The target is a PadR N-terminal domain-containing transcription regulator from Bacillota, possibly just one domain of the protein. Its site spans helices with exposed aromatic and hydrophobic side chains and neighbouring strands rich in positive charge.

Target sequence: MEKRKVIEHTGLLVLSLLAGEDMYGYQMIMELARRSDRTFDMKEGTLYPILHGLEKDGTVEAYMQEAPTGRTRKYYHLTKKGAERLRAEEAAWQTYAGAVNAVLRFGAGLSPA

Starting minibinder, 63 residues: SDAVAALIARLEALLARADNDDDDPEMQELIDELERALGGNARSNPEYKDILADVFDYKEARH

Structure prediction before any mutation:
């Protein structure tokens, strides 16, 4: 984890967005905000370096396609390699989050009824 | 509204210039002003979404 580009929580979120359908860059920003009830308000300056890195290592592929608005946009597709990476990173996150939550439950969590 | 249309037109003009910079302060100020003009509806507004997608594509192409 420390050997990769720092904690890549945003990268995991990007992979998750693309698992359901191909999206163009700004579409990913808006969908992330919608799904997270605006907890994640990602900016283009953060997103495009992540996408370029994912494209360079074969995790995603890019292609040009006409969006519903009629404009041609650069769409991203999660590759088979990317889907396997997503699955692995989701599992690692669940283990980590479970450990964090276990500690928090001892300190704050379970209220008396 | 007329204010929103004017801001979008100005952004489109900046995007069409060959020598625009990703860090153009005028572009960012117009985006901020457009978001203020649209208020809480900005992120659901089709014109806002489309112009911001154009800005993203422009910046991505120059990266």
């Amino acid at each position: 984890m420390e050997k990769r580009k720092v904690i890549e929580h945003t990268g995991l979120l990007v992979l998750s967005l693309l698992a359901g359908e191909d999206m163009y860059g700004y579409q990913m920003i808006m969908e992330l905000a919608r799904r997270s009830d605006r907890t994640f308000d990602m900016k283009e300056g953060t997103l495009y370096p992540i996408l370029h890195g994912l494209e360079k290592d074969g995790t995603v592929e890019a292609y040009m396609q006409e969006a519903p608005t009629g404009r041609t946009r650069k769409y991203y597709h999660l590759t088979k390699k990317g889907a396997e990476r997503l699955r692995a990173e989701e599992a690692a996150w669940q283990t980590y989050a479970g450990a964090v939550n276990a500690v928090l439950r001892f300190g704050a969590g379970l209220s008396p009824a | 509204s007329d204010a929103v249309a004017a801001l979008i037109a100005r952004l489109e003009a900046l995007l069409a210039r060959a020598d625009n910079d990703d860090d153009d302060p005028e572009m960012q100020e117009l985006i901020d002003e457009l978001e203020r003009a649209l208020g809480g509806n900005a992120r659901s507004n089709p014109e806002y979404k489309d112009i911001l997608a154009d800005v993203f594509d422009y910046k991505e192409a120059r990266h």

All structures and binding effects described here were computed, and none was measured. Each mutant was built on the best binder so far, called the template, and compared with it.

## Mutant 1: positions 50 and 53

The binder received asparagine in place of Asp50 and glycine in place of Ala53, both in its third helix. Asp50 had formed a salt bridge with the target's Arg73, Ala53 had rested against target Tyr26 and Arg73, and both had made backbone hydrogen bonds with that arginine. The mutant came out behind in the prediction and could not be placed reliably. Losing the charge, losing the methyl group or loosening the helix with glycine could each have been responsible.

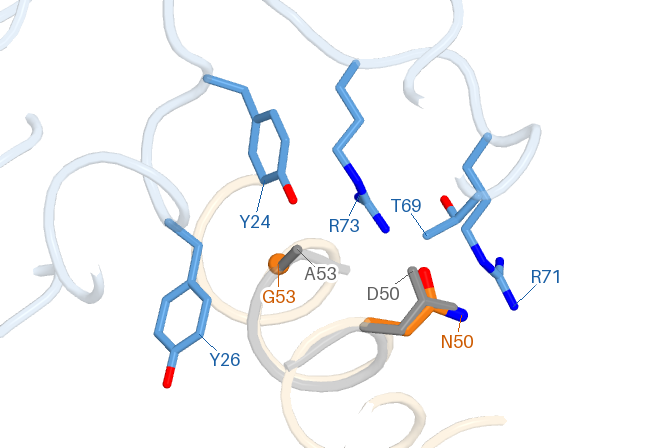
Asn50 and Gly53 overlaid on the template's pose near Tyr26 and Arg73, with old side chains gray, new ones orange and target residues blue. Throughout, dashed lines are the polar contacts of just the one model drawn; the description keeps to bonds found in a majority of the models.

## Mutant 2: positions 12 and 52

This mutant had asparagine in place of Glu12, a first-helix residue with no steady target contact, and methionine in place of Leu52, which had leaned on the target's Tyr26. It came out ahead in the prediction and became the template.

Asn12 hydrogen-bonded to target Arg71, while Met52 stayed on Tyr26. Binder Asp57 traded its salt bridge with Arg73 for a hydrogen bond to the target's Lys74 backbone, and Ala53 lost its Tyr26 contact and its bond to Arg73. The new polar link or methionine's flexible fit could have explained the gain.

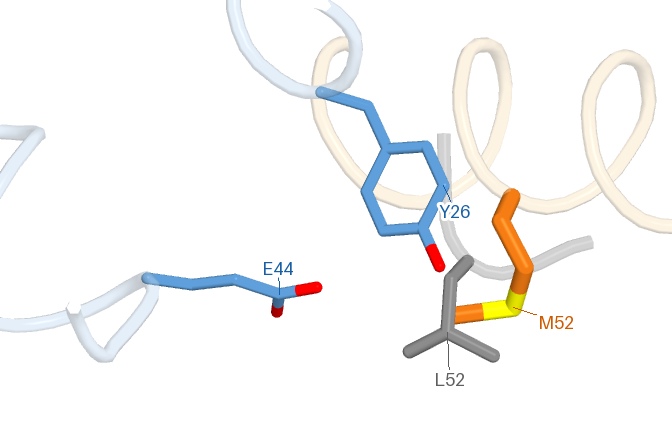
Methionine in place of Leu52, with target Tyr26 and Glu44.

## Mutant 3: positions 54 and 60

Next came tryptophan in place of Asp54 and asparagine in place of Glu60. Asp54 had bridged to the target's Arg71 and Arg73. Glu60 had touched target Tyr48, hydrogen-bonded to His52 and Tyr76, and paired with Lys74. The combination was predicted to be harmful.

Trp54 still lay against Arg71, and Asn60 kept Tyr48 and Tyr76, but the salt bridges at both positions and the His52 contact vanished. Removing acids from beside such a basic surface probably cost attraction.

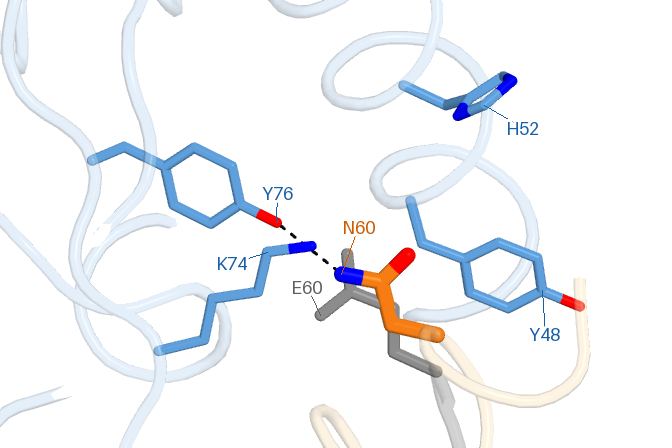
Asparagine in place of Glu60, with target Tyr48, His52, Lys74 and Tyr76.

## Mutant 4: position 52

The single mutation was glutamate in place of Met52, the binder residue resting on target Tyr26. It came out far behind in the prediction, with no trustworthy binding mode. A carboxylate is costly to strip of water and probably made a poor partner for the aromatic ring.

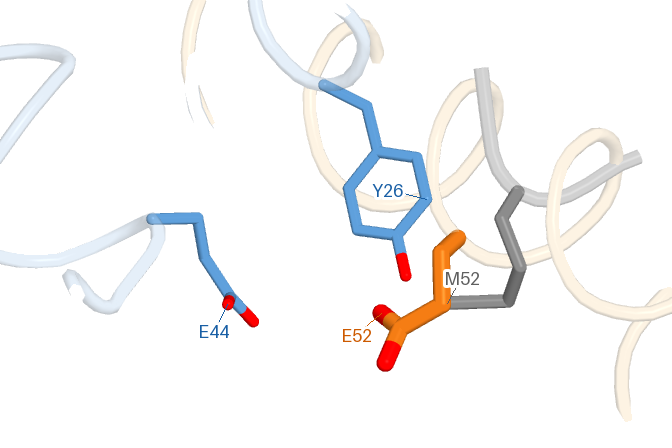
Glutamate in place of Met52, with target Tyr26 and Glu44.

## Mutant 5: positions 57 and 60

Here the binder carried tryptophan in place of Asp57, which had bonded to the target's Lys74 backbone, and glutamine in place of Glu60, the partner of target Tyr48, His52, Lys74 and Tyr76. The pair was predicted to be very harmful, and its docking was uncertain. A bulky indole may not have fitted where a small acid had met the strand, though this mutant alone could not separate the mutations.

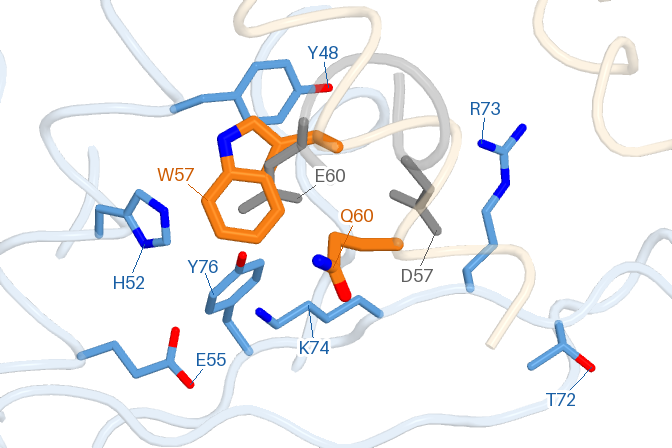
Trp57 and Gln60, with target Tyr48, His52, Arg73, Lys74 and Tyr76.

## Mutant 6: position 52

With valine in place of Met52, the side chain facing target Tyr26 became shorter and branched. The mutant fell far behind in the prediction and had no dependable placement. Hydrophobicity alone was apparently insufficient: valine has less reach than leucine or methionine and is less comfortable in a helix.

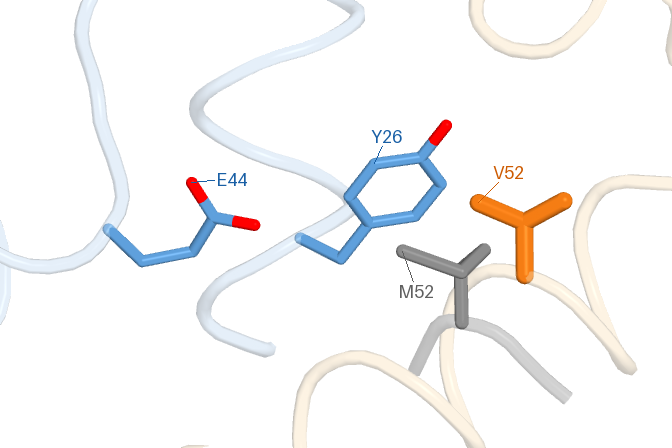
Valine in place of Met52, with target Tyr26 and Glu44.

## Mutant 7: position 15

Aspartate went in place of Leu15, a first-helix residue that had made no steady contact with the target. This was predicted to be very harmful, leaving the complex poorly defined. No lost contact explained the result, but the leucine may have supported the binder's own fold.

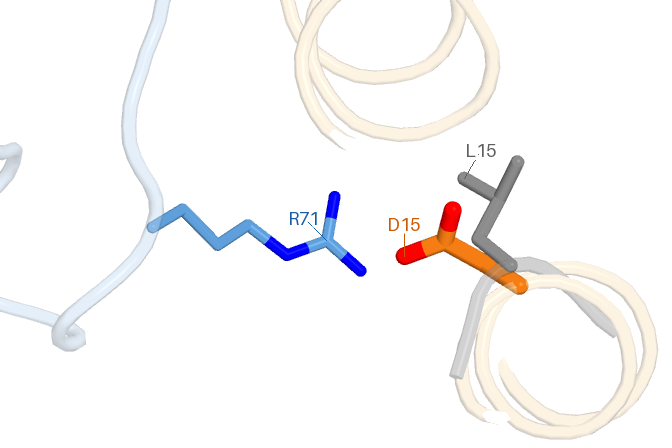
Aspartate in place of Leu15, overlaid on the template's pose near target Arg71.

## Mutant 8: position 60

Glutamine in place of Glu60 was now tested alone, neutralizing the acid that had met the target's Tyr48, His52, Lys74 and Tyr76. It was predicted to be harmless, about level with the template, which was retained.

Gln60 kept Tyr48 and Tyr76 but lost His52 and the Lys74 salt bridge, so those links appeared dispensable. That pointed to Trp57 as the main problem in mutant 5, and cast some suspicion on Trp54 in mutant 3.

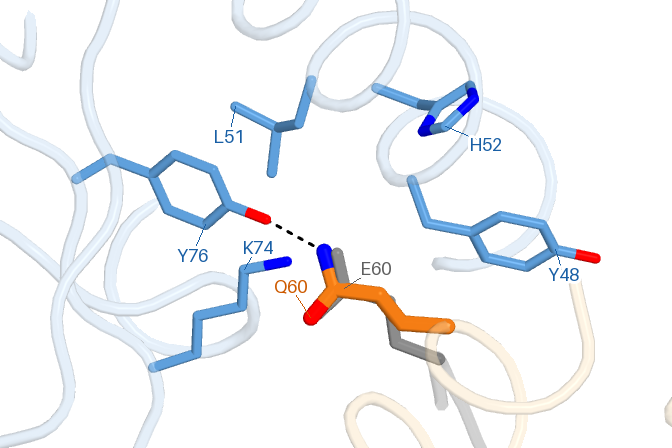
Glutamine in place of Glu60, with target Tyr48, His52, Lys74 and Tyr76.

## Mutant 9: positions 43 and 52

This binder combined glutamate in place of Arg43, a loop residue paired with target Asp41, and valine in place of Met52, the contact for target Tyr26. It came out behind in the prediction.

Glu43 formed a salt bridge with the target's Arg38 instead, and Val52 did touch Tyr26. The setback was smaller than with valine alone, so the charge reversal may have partly offset a less suitable residue at 52.

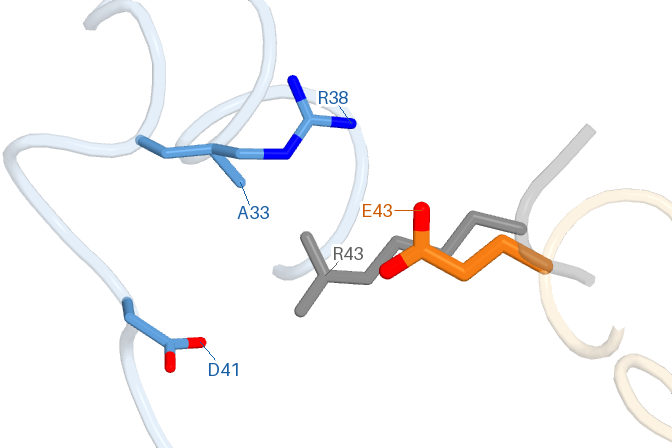
Glutamate in place of Arg43, with target Ala33, Arg38 and Asp41.

## Mutant 10: positions 52 and 53

The mutations were glutamine in place of Met52, which had covered target Tyr26, and methionine in place of Ala53, which in the template nestled against target Tyr24 and Arg73. The prediction put this mutant far behind, without a convincing bound arrangement. A polar amide on the ring, crowding at 53, or both might have been to blame.

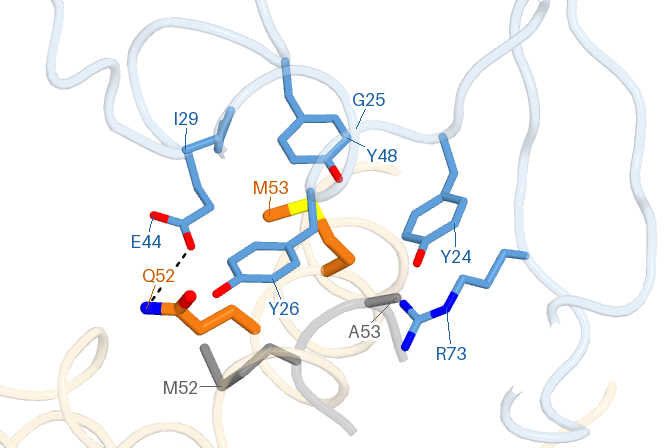
Gln52 and Met53, with target Tyr24, Tyr26 and Arg73.

## Mutant 11: positions 53 and 56

Glutamate in place of Ala53, beside target Tyr24 and Arg73, came with tryptophan in place of Phe56. That phenylalanine had sat among the target's Gly25, Tyr26, Ile29, Glu44, Leu47 and Tyr48. Together they were predicted to be very harmful, and the binder's position became unclear. Both enlarged a side chain in close quarters, so either could have pushed the helix away.

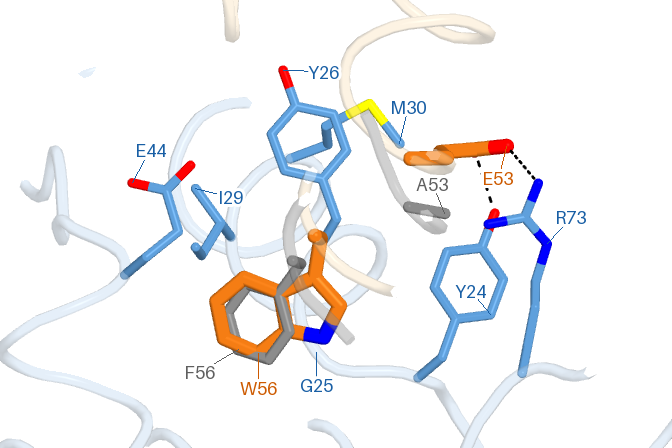
Glu53 and Trp56, with target Tyr24, Gly25, Tyr26, Ile29, Glu44 and Arg73.

## Mutant 12: positions 49 and 60

The binder took arginine in place of Lys49, which had lain along target Met30, and alanine in place of Glu60, the acid reaching target Tyr48, His52, Lys74 and Tyr76. The pair was predicted to be harmless, though no improvement, and the template stayed.

Arg49 still touched Met30, presumably through its nonpolar stem, while Ala60 kept only Tyr48. The polar links at 60 again looked optional.

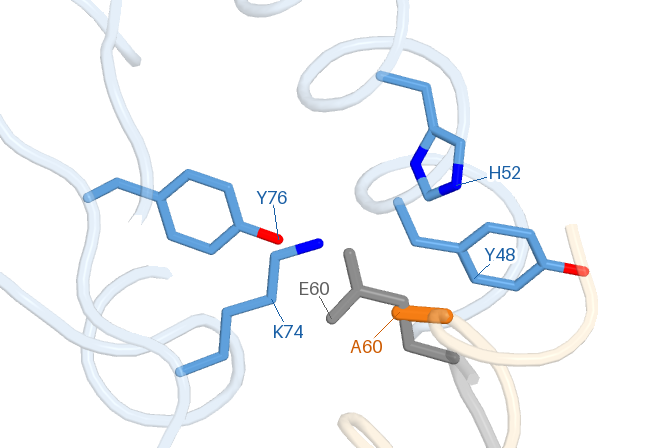
Alanine in place of Glu60, with target Tyr48, His52, Lys74 and Tyr76.

## Mutant 13: positions 59 and 60

Alanine in place of Glu60, again removing its polar links, was paired with glutamate in place of Lys59, which had only grazed the target's Glu44 and Tyr48. This mutant came out far behind in the prediction, with no credible docking. Since Ala60 had been tolerated in mutant 12, the likelier cause was repulsion between Glu59 and target Glu44.

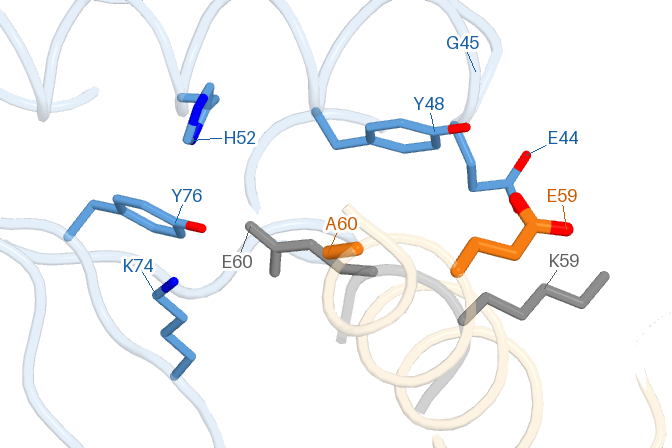
Glu59 and Ala60, with target Glu44, Tyr48, His52 and Lys74.

## Mutant 14: positions 50 and 53

This time there was glutamate in place of Asp50, a salt-bridge partner of target Arg73, and phenylalanine in place of Ala53, which had touched target Tyr24 and Arg73. The change was predicted to be very harmful and gave no reliable complex. Charge was preserved, so size was the likelier issue, whether from the ring or the longer acid.

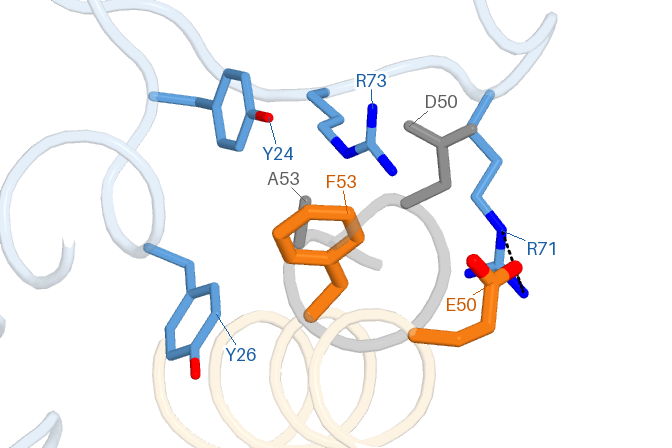
Glu50 and Phe53, with target Tyr24, Tyr26, Arg71 and Arg73.

## Mutant 15: position 53

Tryptophan in place of Ala53 was the only mutation, at the spot against target Tyr24 and Arg73. It landed far behind in the prediction, its orientation unresolved. This isolated position 53 and suggested too little room for bulk, consistent with the mutants carrying methionine, glutamate or phenylalanine there.

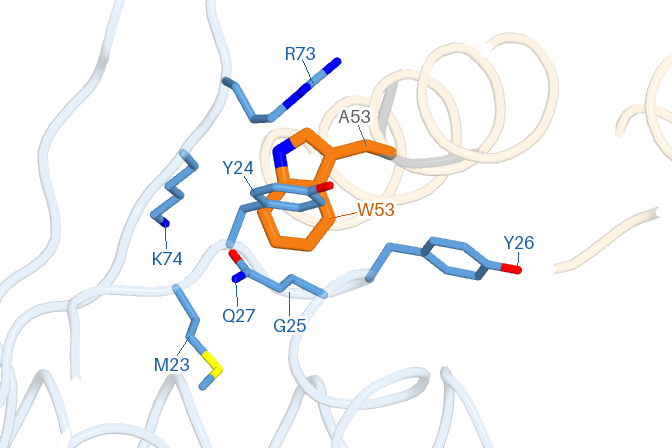
Tryptophan in place of Ala53, overlaid on the template's pose near target Tyr24, Tyr26 and Arg73.

## Mutant 16: position 16

Aspartate was put in place of Ala16, a first-helix residue lacking any steady target contact. It came out far ahead in the prediction and became the template.

Asp16 formed a salt bridge with the target's Arg71. Binder Leu15 now lay against that arginine too, and Asn12 added a backbone hydrogen bond with it. The acid probably anchored the first helix, outweighing a lost backbone bond between Asp50 and Arg73 and a new proximity of binder Glu35 to target Glu44.

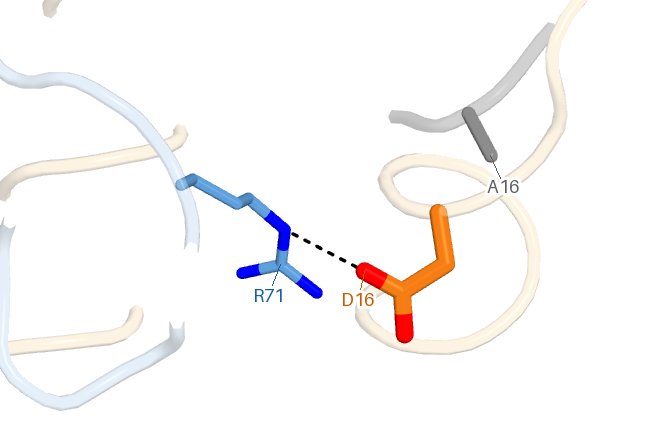
Aspartate in place of Ala16, with target Arg71.

## Mutant 17: positions 49 and 59

The mutations were isoleucine in place of Lys49, on target Met30, and arginine in place of Lys59, which in this template paired with target Glu44 and touched Tyr48. They were predicted to be helpful and were kept.

Both new residues retained those partners. Binder Phe56 also reached target Leu51, Asp54 reached Thr69, Asp50 regained its backbone bond with Arg73, and the like-charge approach of Glu35 disappeared, although Arg43 lost contact with target Ile29 and Met42. Isoleucine plausibly suited the greasy methionine and arginine the acid, but neither was tested alone.

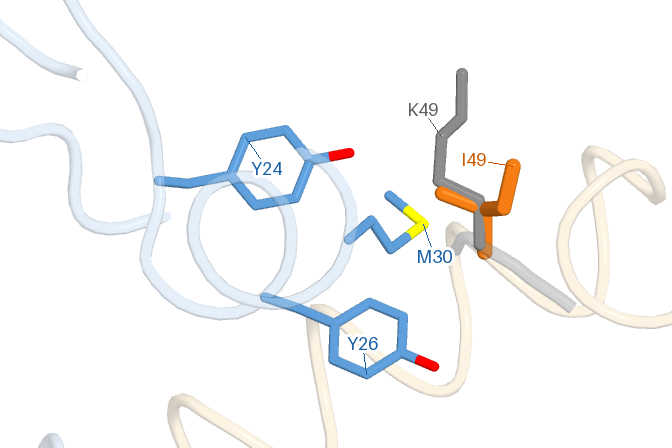
Isoleucine in place of Lys49, with target Tyr24, Tyr26 and Met30.

## What the predictions favor

Mutant 17 was the best overall, carrying Asn12, Asp16, Ile49, Met52 and Arg59. It came out far ahead of the starting binder in the prediction, with a confidently modelled interface.

Final sequence: SDAVAALIARLNALLDRADNDDDDPEMQELIDELERALGGNARSNPEYIDIMADVFDYREARH

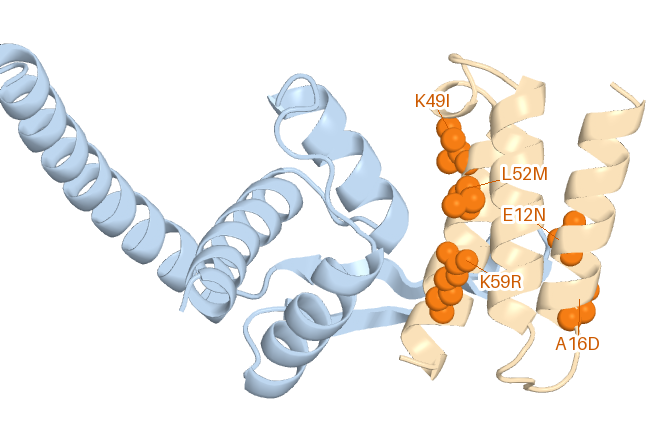
The final complex, with the target pale blue, the binder pale orange and side chains differing from the start as orange spheres.

The predictions favored a nonpolar centre on the binder's third helix: phenylalanine at 56 among target Tyr26, Ile29, Leu47, Tyr48 and Leu51, methionine at 52 on Tyr26, little alanine at 53, and isoleucine at 49 on Met30.

Around that centre they favored complementary charge. Aspartates at binder positions 50 and 54 met target Arg73 and Arg71, Asp57 bonded to the Lys74 backbone, and a positive residue at 59 faced Glu44. The clearest single gain was Asp16, which joined Asn12 in holding Arg71. Position 60 was comparatively forgiving.

The things to avoid were bulk at 53, an acid or valine at 52, and an acid at 15. On the weaker evidence of paired mutations, the predictions also disfavored an acid at 59, glutamine at 52, glycine at 53 and tryptophan at 54, 56 or 57.